# A nanobody against a DUF768 protein from Mesorhizobium

The site on this DUF768 domain-containing protein, from an unclassified Mesorhizobium, poses a mixed chemical problem. Its helices and loops present aromatic rings, charged side chains and exposed backbone, so a binder must cover nonpolar surface without leaving buried polar groups unpaired. Here the binder is a nanobody (VHH). All structures and outcomes are computed, and none is measured.

Target sequence: MTREEAEQGVRYFCTKWAEERGLPHQPENPRFSDFFSWLEQKSPGNLKFRSSTSVRDDVERWLIDEFKQGRRY

Starting nanobody: QLQLVESGGGLVQPGGSLRLSCEASGFTFSIAVMYWYRQAPGKQRELVAFINDVGNTKYADSVKGRFTISRDNAKNTVYLQMNSLRPEDTAIYYCVTDAFPNGKWGEYWGKGTPVTVSS

Numbering is sequential along each chain and follows no antibody scheme. Mutations are always in the binder, and each design is built on and compared with the best design so far.

## CDR2 and CDR3 on neighboring target surfaces

The predicted outcome of p.Asn52Leu, in CDR2, is a less stable complex. Binder Asn52 hydrogen-bonds to the backbone of target Gln41 and rests against target Pro44. Leucine is similar in size but cannot form that bond, which may explain the loss. The mutant has no reliable placement, and the starting design stays.

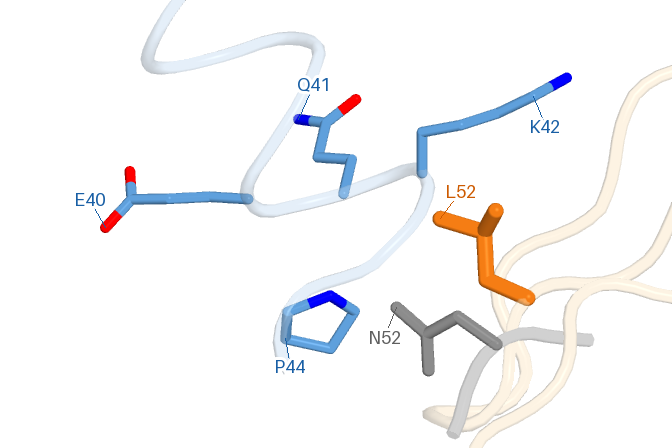
Close-up of p.Asn52Leu near target Gln41 and Pro44, with the old side chain gray, the new one orange and target residues blue. The close-ups each come from a single predicted structure, whose polar contacts are dashed; some don't hold up in repeat predictions, and the text doesn't count them.

My read on p.Gly106Thr, in CDR3, is a probable loss in predicted affinity. The backbone of binder Gly106 hydrogen-bonds to Tyr12 on a target helix. A branched residue may disturb that geometry, but the mutant's position is too uncertain to tell, and glycine stays.

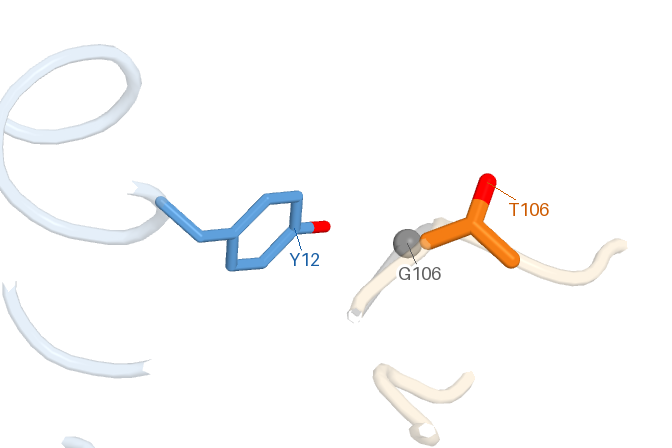
The p.Gly106Thr mutation beside target Tyr12.

It seems that p.Asn52Phe/p.Trp105Gln is strongly unfavorable to modelled binding. It removes both the amide that bonds to target Gln41 and the CDR3 ring that covers target Gln8, Gly9, Tyr12 and Phe13. No convincing complex emerges, and the pair is dropped without showing which change matters more.

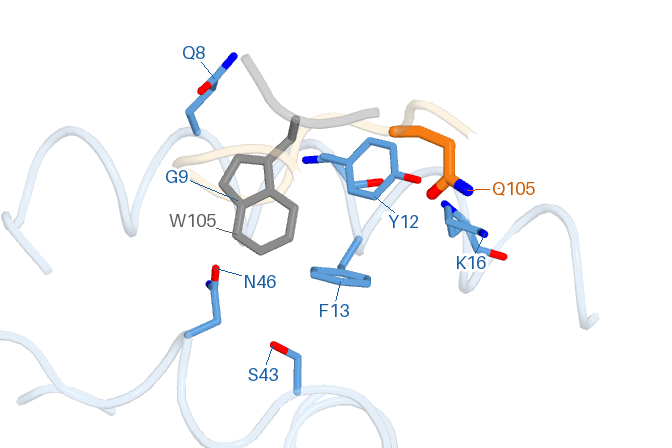
The p.Trp105Gln mutation, laid onto the earlier design's pose, with target Gln8, Gly9, Tyr12 and Phe13.

The CDR3 mutant p.Asp98Leu is classed as affinity-reducing in the prediction. Binder Asp98 lies against target Tyr12, Phe13 and Lys16, hydrogen-bonding to the tyrosine and forming a salt bridge with the lysine. Leucine might suit the rings, but it offers neither polar interaction, a likely cost. Its placement is unresolved, and aspartate stays.

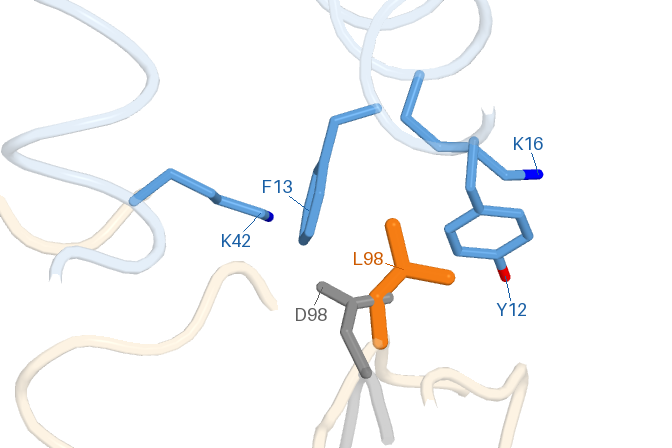
The p.Asp98Leu mutation among target Tyr12, Phe13 and Lys16.

## CDR1 and CDR2 along target Gln41 to Pro44

With p.Val33Pro, in CDR1, predicted affinity improves over the best design so far. Binder Val33 only grazes target Lys42, whereas proline settles against target Ser43. Elsewhere, binder Phe100 gains contact with target Glu5. Proline restricts the backbone and may hold CDR1 in a shape that fits this surface. The mutation is carried forward.

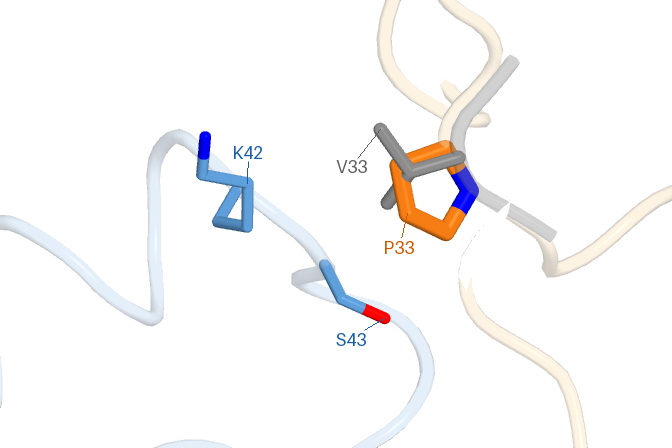
The p.Val33Pro mutation beside target Lys42 and Ser43.

The computed effect of p.Phe50Gln, in CDR2, is to destabilize the complex. Binder Phe50 lies against target Lys42, and glutamine trades that packing for a hydrogen bond. Lysine has a long hydrocarbon stem, and covering it may be worth more than a bond that competes with water. Phenylalanine stays.

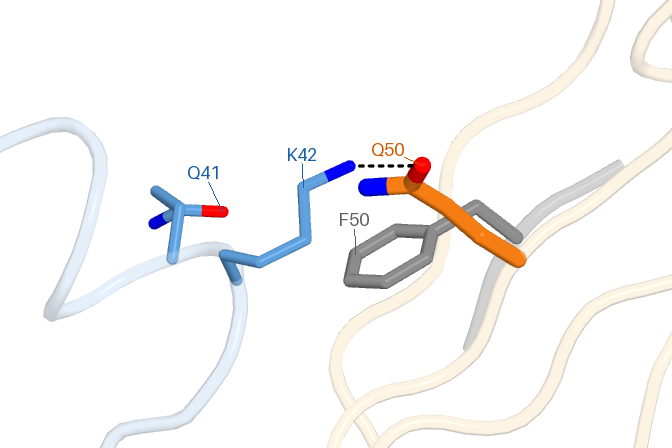
The p.Phe50Gln mutation beside target Gln41 and Lys42.

I read p.Asn52His/p.Lys58Glu, both in CDR2, as a large loss in predicted affinity. Binder Asn52 bonds to the backbone of target Gln41, a residue that binder Lys58 scarcely reaches. Losing asparagine is a plausible cause, but the charge reversal could also contribute, and the mutant cannot be placed reliably. Neither change is kept.

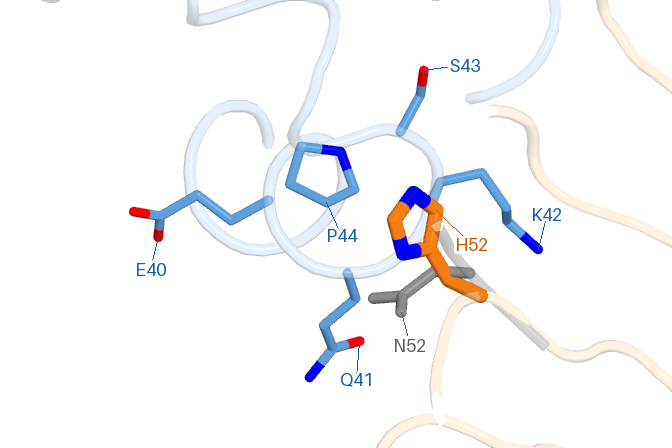
The p.Asn52His mutation with target Glu40 through Pro44.

On its own, p.Asn52Gln appears strongly unfavorable to predicted binding. Glutamine keeps the amide but adds a methylene, and no trustworthy arrangement results. This suggests that bonding to target Gln41 while fitting against target Pro44 depends on length as well as chemistry. Asparagine stays.

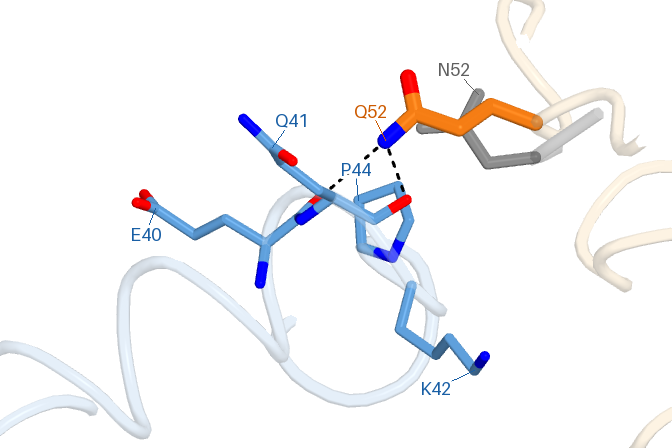
The p.Asn52Gln mutation near target Gln41 and Pro44.

## CDR3 along the helix bearing target Tyr12

The prediction classes p.Asn102Ser/p.Trp105Phe, both in CDR3, as affinity-enhancing. Binder position 102 has no persistent target contact before or after. The smaller ring at 105 still covers target Gln8, Gly9 and Tyr12 but gives up Phe13. Meanwhile, binder Ile31 gains packing against target Met1 and Gly45, and binder Phe100 against target Gln8. A smaller ring may let the loops settle differently, although neither mutation can be credited alone. Both are carried forward.

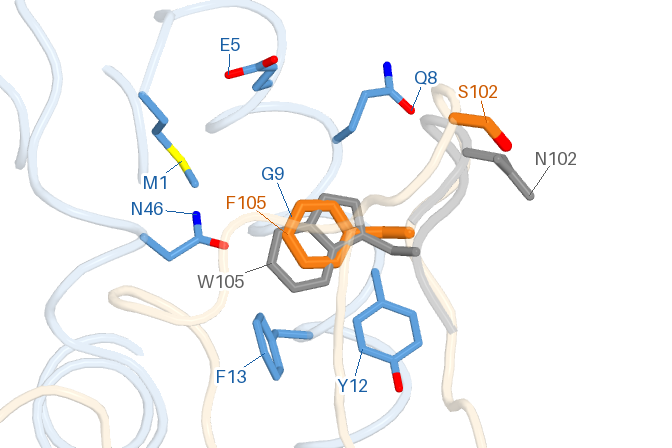
The p.Asn102Ser/p.Trp105Phe mutations with target Gln8, Gly9, Tyr12 and Phe13.

With p.Gly106Ile, predicted affinity stays about level with the best design so far. Binder Gly106 now only brushes target Tyr12, as does isoleucine. Binder Phe105 gains target Phe13, while packing is lost between binder Asp98 and target Lys16 and between binder Phe100 and target Gln8. Branching may be tolerated now, unlike with threonine earlier, because the backbone hydrogen bond is already absent. Glycine stays.

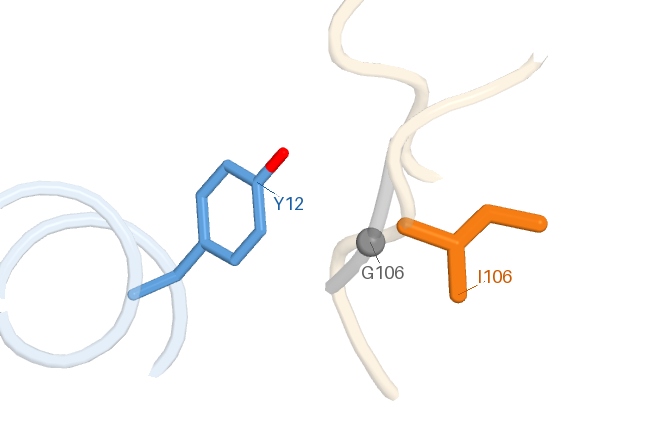
The p.Gly106Ile mutation beside target Tyr12.

The modelled outcome of p.Asp98Met is a greatly destabilized complex. Methionine is more flexible than leucine but equally unable to replace the carboxylate's bonds to target Tyr12 and Lys16. Its position is uncertain, yet both substitutions point toward a need for polar pairing here. Aspartate stays.

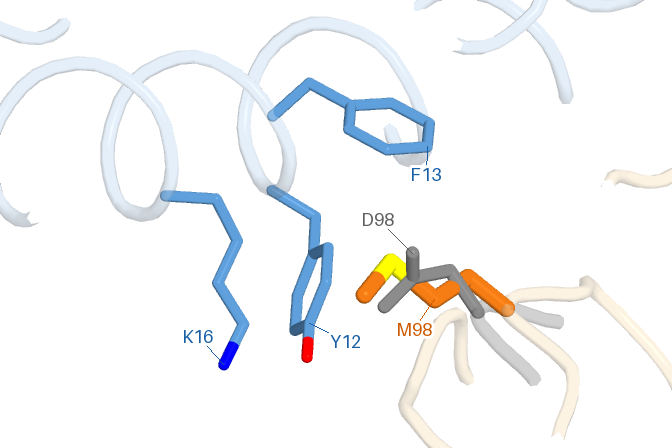
The p.Asp98Met mutation among target Tyr12, Phe13 and Lys16.

## Around target Pro44 and Gly45

My reading of p.Asn52Arg is a probable large loss in computed affinity. Arginine can donate hydrogen bonds, but it is charged and presumably too long for the spot asparagine occupies by target Gln41 and Pro44. The design yields no dependable structure of the complex and is set aside.

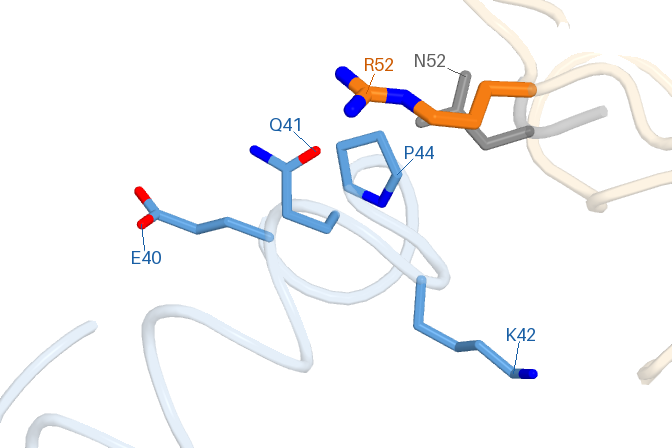
The p.Asn52Arg mutation near target Gln41 and Pro44.

Placed in the best design so far, the CDR1 mutation p.Ile31Leu seems favorable to predicted binding. Leucine keeps the packing against target Met1 and Gly45, though a backbone hydrogen bond to target Ser43 disappears. Binder Asp53 gains a salt bridge with target Lys48, and binder Phe105 reaches target Phe13. Moving the branch away from the backbone may ease the fit of the other loops, making the benefit indirect. Leucine is carried forward.

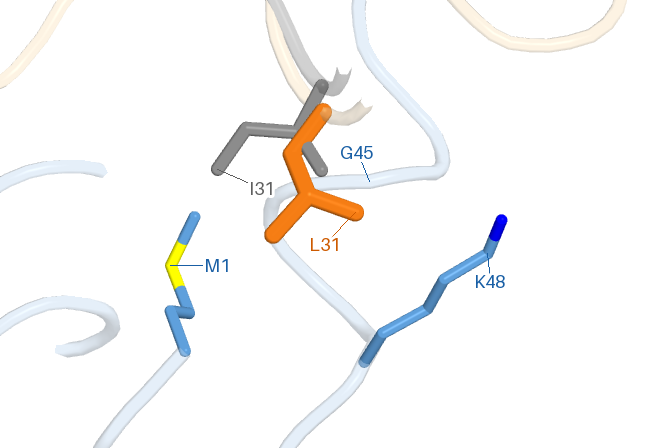
The p.Ile31Leu mutation with target Met1, Gly45 and Lys48.

## CDR3 beside target Glu5 and Gln8

The mutant p.Phe100His is classed as roughly neutral for predicted affinity. Binder Phe100 rests on target Glu5 and Gln8, whereas histidine makes only glancing contact with Glu5. The contacts do not explain why this costs so little. Phenylalanine stays.

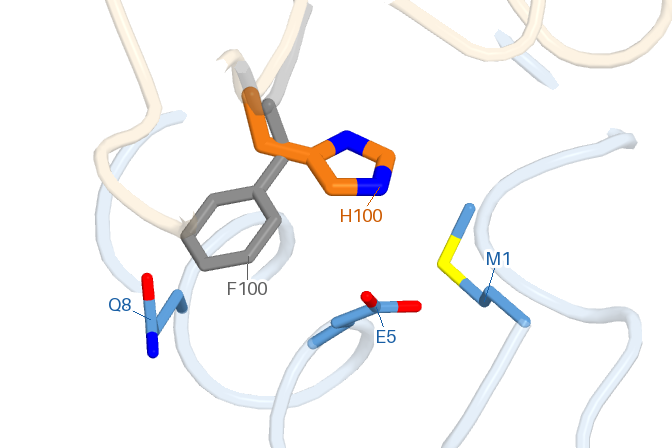
The p.Phe100His mutation near target Met1, Glu5 and Gln8.

With p.Phe100Thr, predicted affinity falls below that of the best design so far. Threonine makes no lasting contact with the target, and binder Phe105 loses target Phe13. Since histidine is tolerated, a flat ring at 100 may support CDR3 in a way that a short, branched side chain cannot. The mutation is dropped.

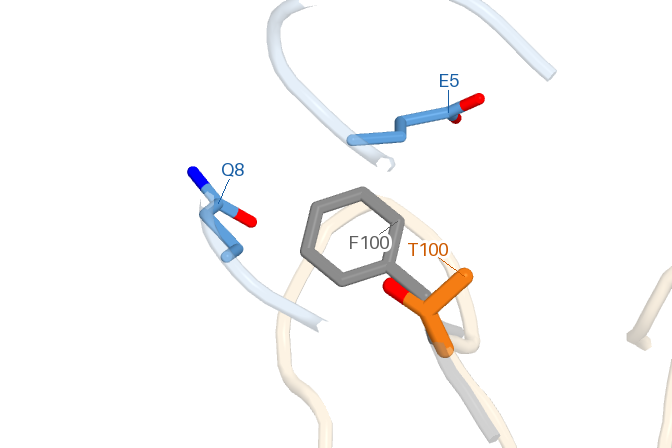
The p.Phe100Thr mutation near target Glu5 and Gln8.

## Across the site, from target Pro44 to Lys16

The predicted outcome of p.Asn52His, now alone, is a much less stable complex. Histidine still meets target Pro44 but lacks the hydrogen bond to target Gln41. Binder Val54 also loses target Pro44, and binder Phe105 loses target Phe13. Asparagine, which stays, may therefore help to position more than its own loop.

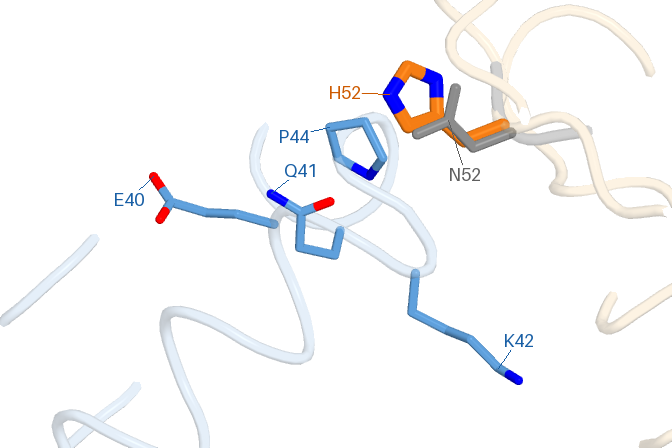
The p.Asn52His mutation near target Gln41 and Pro44.

I read p.Leu31Val/p.Asp98Leu as a large loss in expected affinity. Valine shortens the side chain facing target Met1 and Gly45, while leucine removes the charge paired with target Lys16. The complex cannot be modelled with confidence. Earlier results make position 98 the likelier cause, but valine's share is unknown, and neither change is kept.

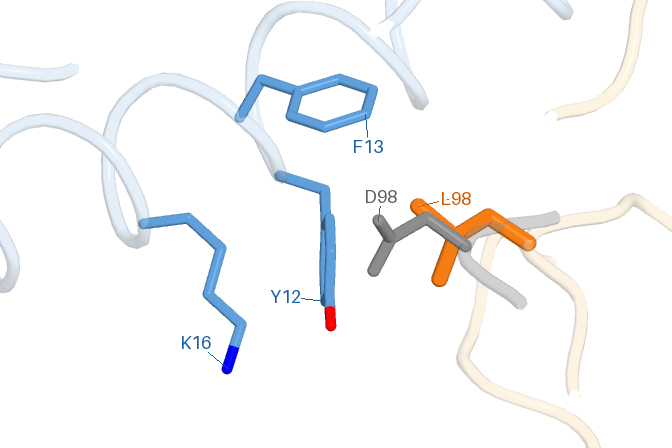
The p.Asp98Leu mutation with target Tyr12, Phe13 and Lys16.

## The whole interface

The best design overall carries p.Ile31Leu/p.Val33Pro/p.Asn102Ser/p.Trp105Phe. It is predicted to bind far better than the starting nanobody, with moderate confidence in its modelled interface.

Final nanobody: QLQLVESGGGLVQPGGSLRLSCEASGFTFSLAPMYWYRQAPGKQRELVAFINDVGNTKYADSVKGRFTISRDNAKNTVYLQMNSLRPEDTAIYYCVTDAFPSGKFGEYWGKGTPVTVSS

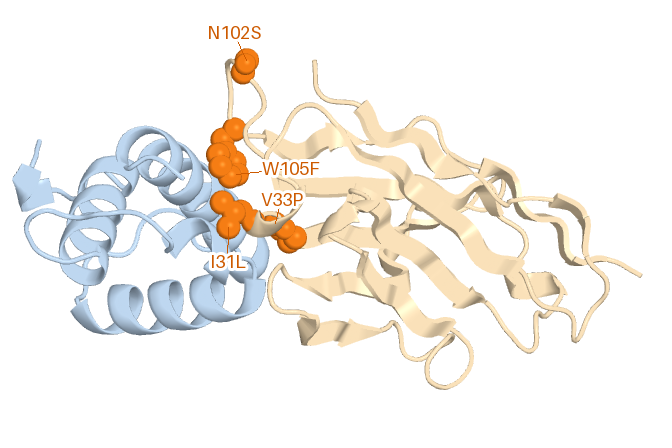
The final complex, with the target pale blue, the binder pale orange and side chains that differ from the start as orange spheres.

The predictions favor short polar side chains as anchors: binder Asn52 for the backbone of target Gln41, and binder Asp98 for target Tyr12 and Lys16. Binder Asp53 and Glu107 add salt bridges to target Lys48 and Lys16, respectively, though neither is tested by mutation.

Around these anchors, the predictions favor nonpolar packing: leucine at binder position 31, proline at 33, phenylalanine at 50 and a ring at 100. Phenylalanine at 105 fits the target helix, although its benefit is seen only together with binder Ser102. Branched residues at binder position 106 bring no predicted gain. The changes to avoid are longer or nonpolar residues at 52, hydrophobic replacements at 98, and trading the rings at 50 or 100 for nonaromatic polar side chains.